# Side-chain swaps in a minibinder against Yarrowia lipolytica YALI0C09592p

Target sequence: MKFSLITTTLVLLTVGSALPAPADNAPYACHKTCGEMILDSRKCASGNSWNRDCLCDPGTPFFDALDPCLQCGAALWNDYGSYLEPPLAFCGFPTKPY

Starting binder, 79 residues: NKFMKRLKEDYEKDKKSGELTENRIKNLKALATGFLAMPAKSKKEKKIAKLLKKLLKLKKKEDIKKVRTKIIKVIEENQ

Computed backbone of the complex, before any changes:
């Protein structure tokens, strides 16, 4: 019976989503994309708000980081969420990770 | 701060392995971006943020190693 080896490989992929993963195995690419998204939102600050064309338009750095960050940001939302939710809401984008 | 702890843990692992690969440098720079996205509140955090901004601009492995060692020393300081 060789089916268990294939199933074991698939289980290894799903184990990567568990909270007890080692701290050094947190998704580095997600730190990059969500971190850049926060920094890019600050570049669009205008008064007490944001410049909409700078922040929200397709092709902007903030817009381009949206899907990469929200696809993997659930594990990191305790760190990043409070800095991202206001500019996300301003643009009418999803304010929670997928 | 959990970013400081992780920066130190990764440093110790890379010292043990004896090799700072391009993938490890990419991962280090990804953590630097996350750290810089957070407000720097203490003098220690502000020092680390300055050094991480330098690190992000560096391309040569030896220069990256030197700045990384300075960052670790700041993390280990009692202030």
């Amino acid at each position: 019976m060789k089916f268990s080896l294939i199933t074991t490989t698939l289980v290894l992929l799903t184990v990567g989503s568990a909270l007890p993963a080692p701290a050094d195995n947190a998704p580095y690419a997600c730190h990059k994309t969500c971190g850049e998204m926060i920094l890019d939102s600050r570049k669009c600050a205008s008064g007490n708000s944001w410049n909409r064309d700078c922040l929200c338009d397709p092709g902007t750095p903030f817009f381009d980081a949206l899907d990469p960050c929200l696809q993997c940001g659930a594990a990191l939302w305790n760190d990043y969420g409070s800095y991202l939710e206001p500019p996300l809401a301003f643009c009418g984008f999803p304010t929670k990770p997928y | 701060n959990k970013f400081m702890k992780r920066l130190k843990e990764d440093y110790e692992k890379d010292k043990k392995s004896g090799e700072l690969t391009e993938n490890r440098i990419k991962n280090l720079k990804a953590l630097a971006t996350g750290f810089l996205a957070m407000p720097a509140k203490s003098k220690k955090e502000k020092k680390i943020a300055k050094l991480l901004k330098k690190l992000l601009k560096l391309k040569k492995k030896e220069d990256i190693k030197k700045v990384r060692t300075k960052i670790i020393k700041v993390i280990e300081e009692n202030q």

The site was mostly helical, spanning target Y28 to R42 and a second stretch with D79, Y80 and Y83. Binder helix 1 reached target Y28, H31, D79 and Y80. Helix 2 ran from target Y28 to R42, and the loop after it lay against target D79, Y80 and Y83.

All structures and outcomes were computed, and none was measured. Each mutant was built on the best design so far, called the template, and compared with it.

## 1. D10E/L31M

The D10E/L31M mutant was predicted to bind less tightly than the template. In helix 1, E10 kept the hydrogen bond to target Y28 and added packing against it. In helix 2, M31 lay against target Y28 and H31, as leucine had. Elsewhere, the salt bridge to target D79 passed from binder K2 to R6, and binder R24 gained a hydrogen bond to target Y28. Binder R6 and T33 lost packing on target Y28 and G35, respectively. The longer side chains may have unsettled their neighbours, but neither swap could be blamed alone.

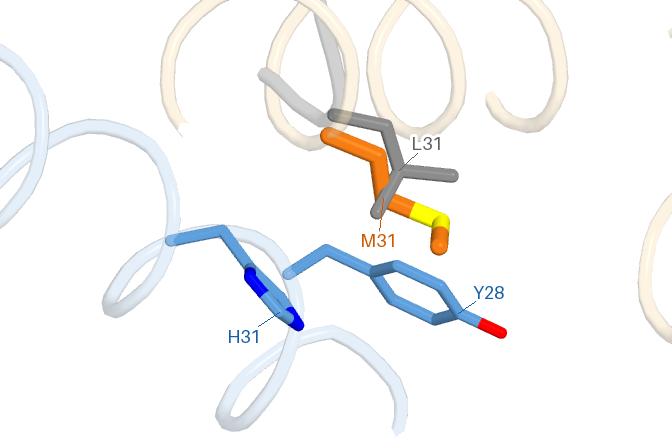
L31M beside target Y28 and H31, with the old side chain gray, the new one orange and target residues blue. Only one of the repeated predictions is pictured each time, with dashes for its possible hydrogen bonds; a bond that most other predictions lack is treated as absent in the text.

## 2. N27Q

Following N27Q, modelled binding was weaker. The longer amide in helix 2 still rested on target Y28, and both it and binder N23 gained hydrogen bonds to target N25. These gains did not explain the result, though exposed hydrogen bonds often add little because water competes for them.

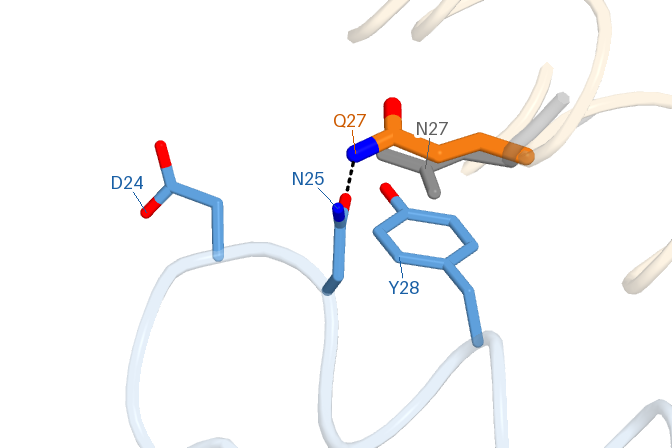
N27Q with target D24, N25 and Y28.

## 3. F3M/A37D

For F3M/A37D, the predicted outcome was a far looser binder. No reliable pose emerged. F3, in helix 1, had contacted target H31 and Y80. A37, at the end of helix 2, had sat against target G35, I38 and L39, with its backbone hydrogen-bonded to R42. Burying a carboxylate in that largely nonpolar spot could be costly, although F3M may also have contributed.

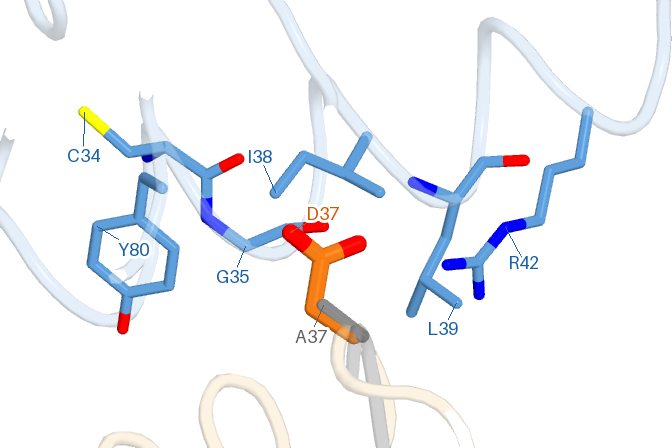
A37D laid onto the earlier design's pose, with target G35, I38, L39, R42 and Y80.

## 4. A37S

The A37S mutant was expected to bind about as well as the template. Serine kept alanine's contacts with target G35, I38 and L39 and the backbone bond to R42, while binder T33 lost touch with target K32. There appeared to be room for a small hydroxyl, but the starting design remained the template.

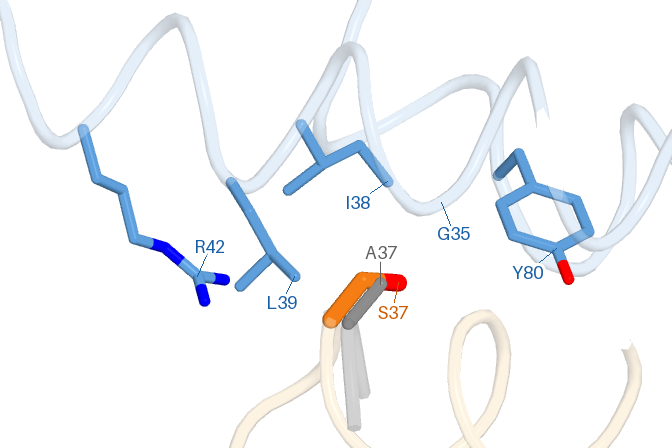
A37S with target G35, I38, L39, R42 and Y80.

## 5. L31V

With L31V, computed binding fell sharply. Leucine had spanned target Y28 and H31, whereas valine reached only Y28, and binder T33 again lost target K32. Valine is shorter and less favourable in a helix, so it probably left the space beside the two rings underfilled.

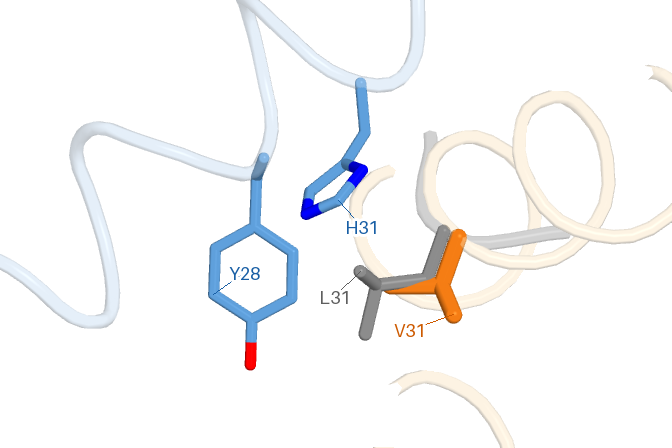
L31V with target Y28 and H31.

## 6. M38L

M38L gave a binder predicted to be tighter. Both side chains at this loop position nestled against target D79, Y80 and Y83, so the contacts alone did not account for the gain. Leucine has fewer rotatable bonds and may have fitted the tyrosines at a smaller cost in flexibility. This mutant became the template.

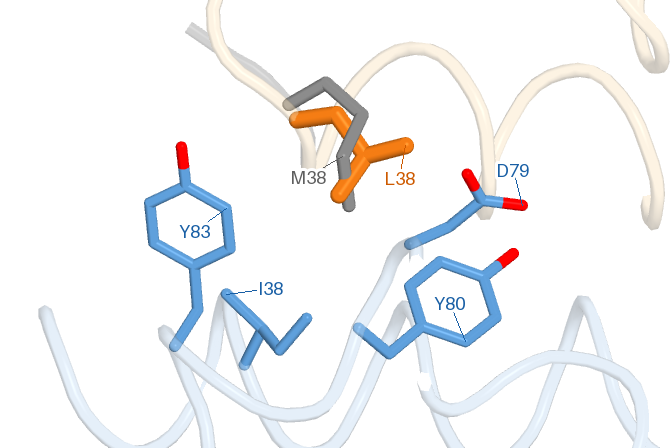
M38L with target I38, D79, Y80 and Y83.

## 7. N27Q

On the M38L template, the N27Q mutant was predicted to bind about equally well. Glutamine again kept the contact with target Y28 and hydrogen-bonded to N25. That extra bond had brought no advantage in either background, and N27 stayed.

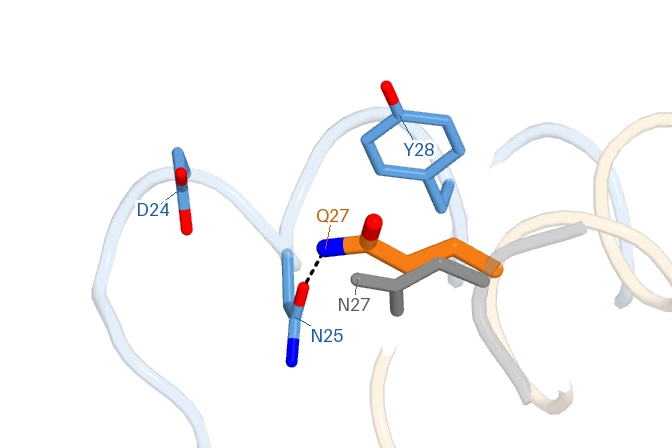
N27Q with target D24, N25 and Y28, the old binder laid onto the new pose.

## 8. A30L

After A30L, the modelled complex showed much weaker binding. In this template, A30 of helix 2 contacted only target Y28. Leucine also reached target K32, while binder T33 came away from target G35. Leucine's particular shape may have fitted poorly between the helices.

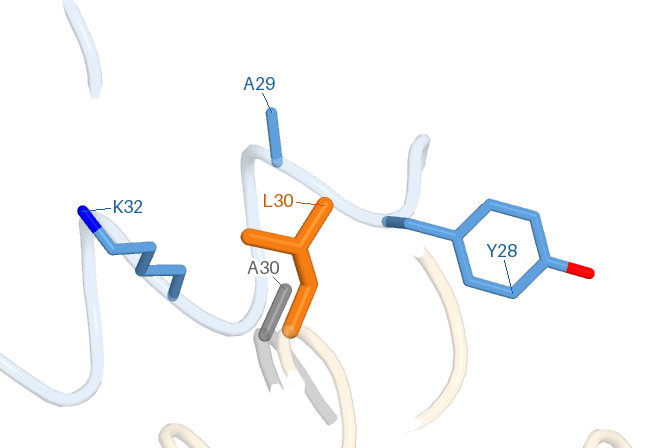
A30L with target Y28, A29 and K32.

## 9. A30Y

The prediction for A30Y was a binder on par with the template. Tyrosine extended the contact from target Y28 to A29 and K32, while binder T33 lost both target G35 and E36. Size alone therefore could not explain the leucine result, and neither could the loss at G35. The flat ring may have gained enough surface to offset what it disturbed. A30 was retained.

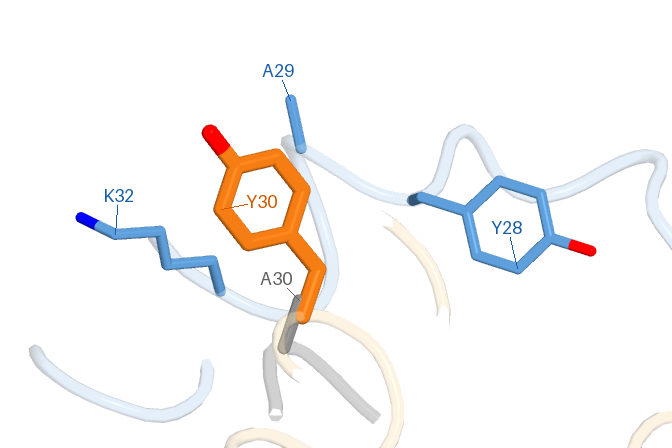
A30Y with target Y28, A29 and K32.

## 10. N27Y

The N27Y mutant was expected to bind far less tightly. Asparagine had rested on target Y28, but with tyrosine the binder could not be placed with any certainty. Both amides had allowed a pose, so a rigid ring was perhaps too bulky here.

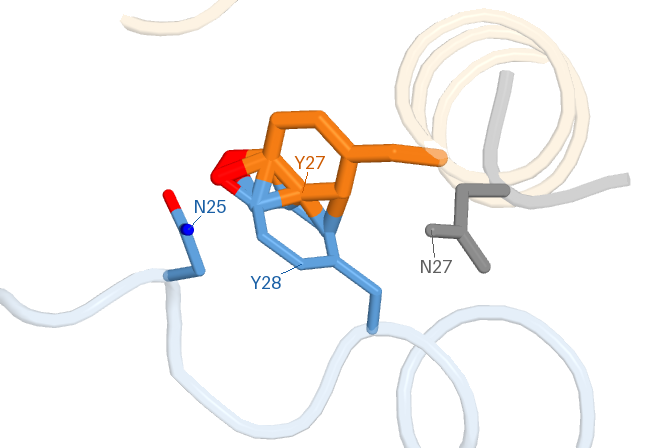
N27Y with target N25 and Y28.

## 11. F3I

Following F3I, predicted binding improved. Although F3 had touched the target in the starting design, it made no consistent contact in the current template. Isoleucine settled against target H31, suggesting that a compact, branched hydrophobic group suited this end of helix 1 better than a phenyl ring. F3I/M38L became the template.

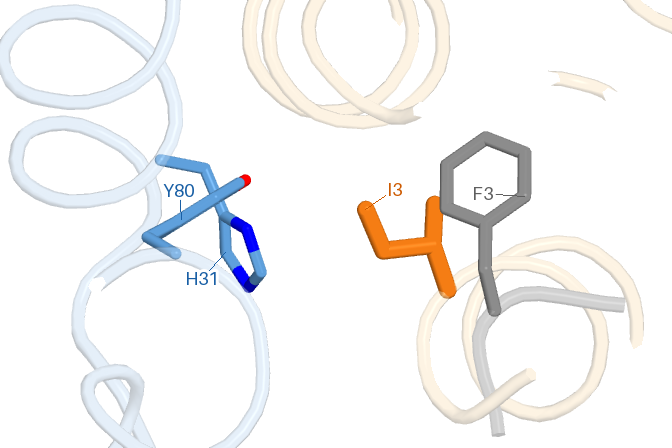
F3I with target H31 and Y80.

## 12. D10N

D10N left the binder much looser in the model. Aspartate had hydrogen-bonded to target Y28, which asparagine only grazed. Binder R6 also lost its packing on Y28 and a hydrogen bond to the backbone of target A26. Because both D10 and E10 had kept the Y28 bond, a carboxylate seemed the better partner for the tyrosine. Its charge may also have held R6, one turn away, in place.

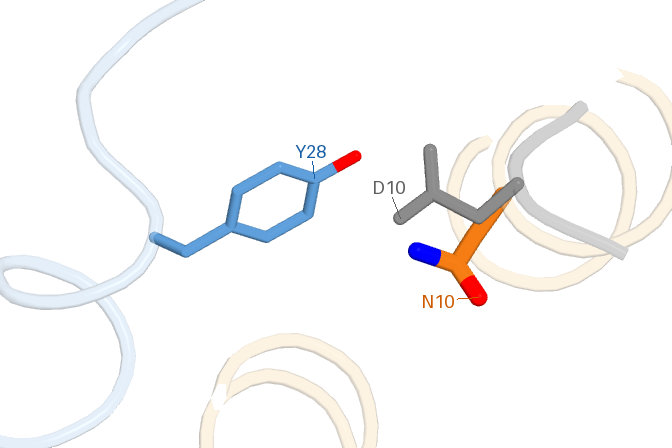
D10N with target Y28.

## 13. R24K

The R24K mutant was predicted to bind much as the template did. Arginine in helix 2 had only brushed target Y28, and lysine made no lasting contact. The swap kept the charge at a peripheral position, so there was probably little to lose. R24 stayed.

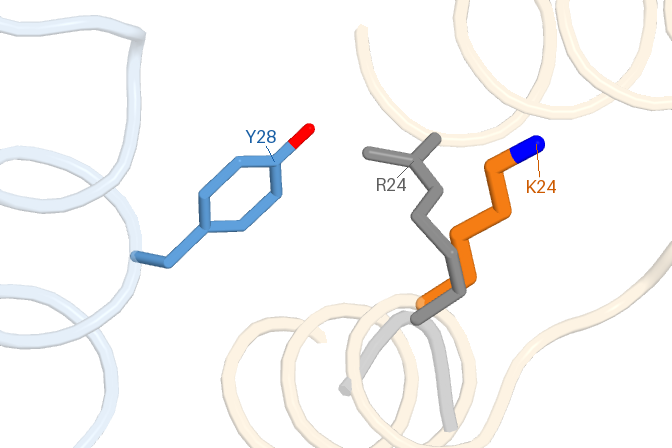
R24K with target Y28.

## 14. T33I/A37S

With T33I/A37S, the complex showed stronger computed binding. Like threonine, I33 in helix 2 lay against target K32, G35 and E36, and S37 kept all of alanine's contacts. A37S alone had been neutral on an earlier template, which pointed to T33I, although a joint effect remained possible. Isoleucine retains threonine's branching but replaces the hydroxyl with hydrocarbon, plausibly a better cover for the glycine and the aliphatic stems of its charged neighbours. Both swaps entered the template.

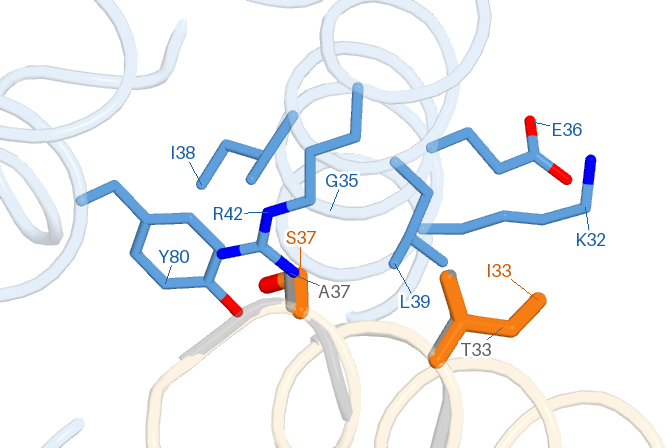
T33I and A37S with target K32, G35, E36, I38, L39, R42 and Y80.

## 15. L36I

For L36I, predicted binding was about level with the template. Leucine, late in helix 2, had skimmed target L39 and R42. Isoleucine made fuller contact with L39, and binder R24 gained a hydrogen bond to target Y28. These additions at the rim apparently counted for little, and the swap was not kept.

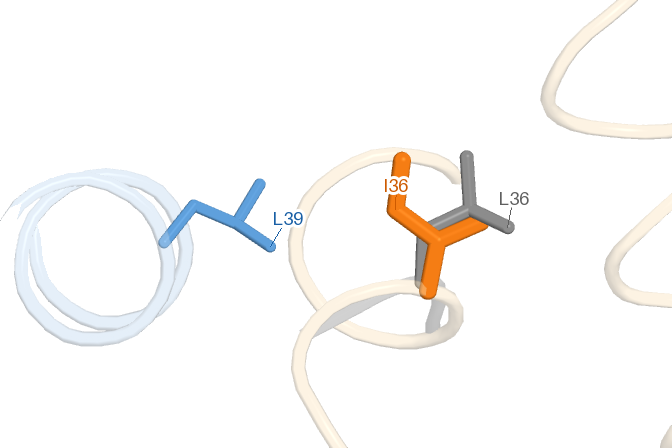
L36I with target L39.

## 16. R24G/S37I

The R24G/S37I mutant was expected to bind far more weakly than the template. It yielded no dependable pose. R24 had been marginal at the interface, whereas S37 had fitted against target G35, I38 and L39 with its backbone bonded to R42. Isoleucine may have crowded that close approach, but glycine could also have destabilised helix 2, and the two were not tested apart.

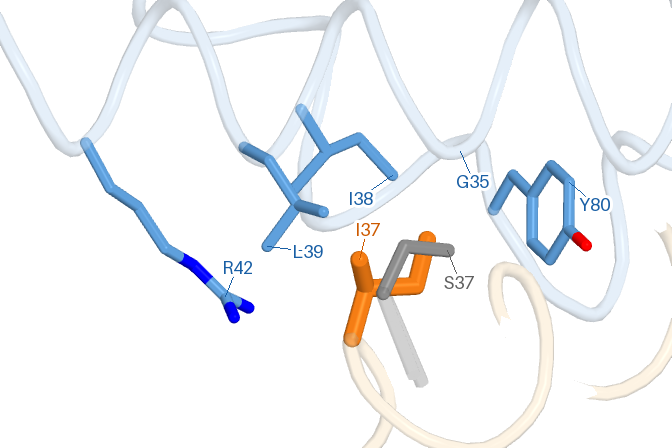
S37I with target G35, I38, L39, R42 and Y80.

## The resulting design

The best design carried F3I/T33I/A37S/M38L. It was predicted to bind far better than the start, with a confidently modelled interface.

Final sequence: NKIMKRLKEDYEKDKKSGELTENRIKNLKALAIGFLSLPAKSKKEKKIAKLLKKLLKLKKKEDIKKVRTKIIKVIEENQ

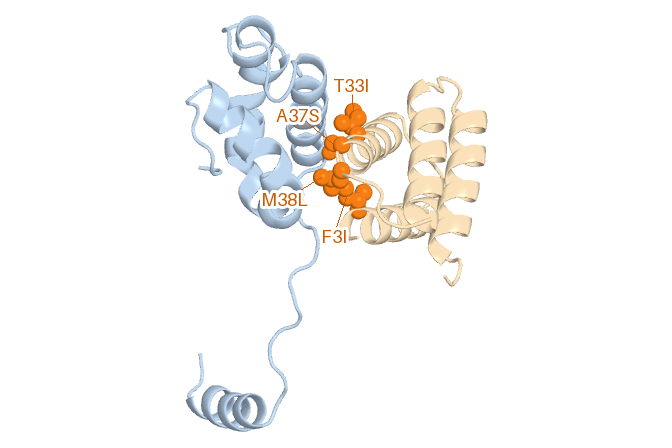
The whole final complex, target pale blue and binder pale orange, with side chains that differ from the start as orange spheres.

## What the target wanted

The predictions favoured a binder that surrounded target Y28 with R6, D10, N27, A30 and L31, with R6 also forming a salt bridge to target D24. They favoured aspartate at binder position 10, a small amide at 27, and leucine at 31 to reach target H31 as well. Alanine sufficed at 30, where tyrosine was tolerated.

The gains came with branched hydrophobic side chains on the binder: I3 against target H31, L38 beside P39 at the target's D79/Y80/Y83 patch, and probably I33 over target K32, G35 and E36. Alanine or serine suited position 37, whose backbone bonded to target R42. Conservative swaps at binder positions 24 and 36 mattered little.

The predictions argued against D10N, N27Y, A30L and L31V, and more tentatively against aspartate or isoleucine at 37, each seen only alongside another swap. Extra contacts at the rim did not by themselves improve predicted binding.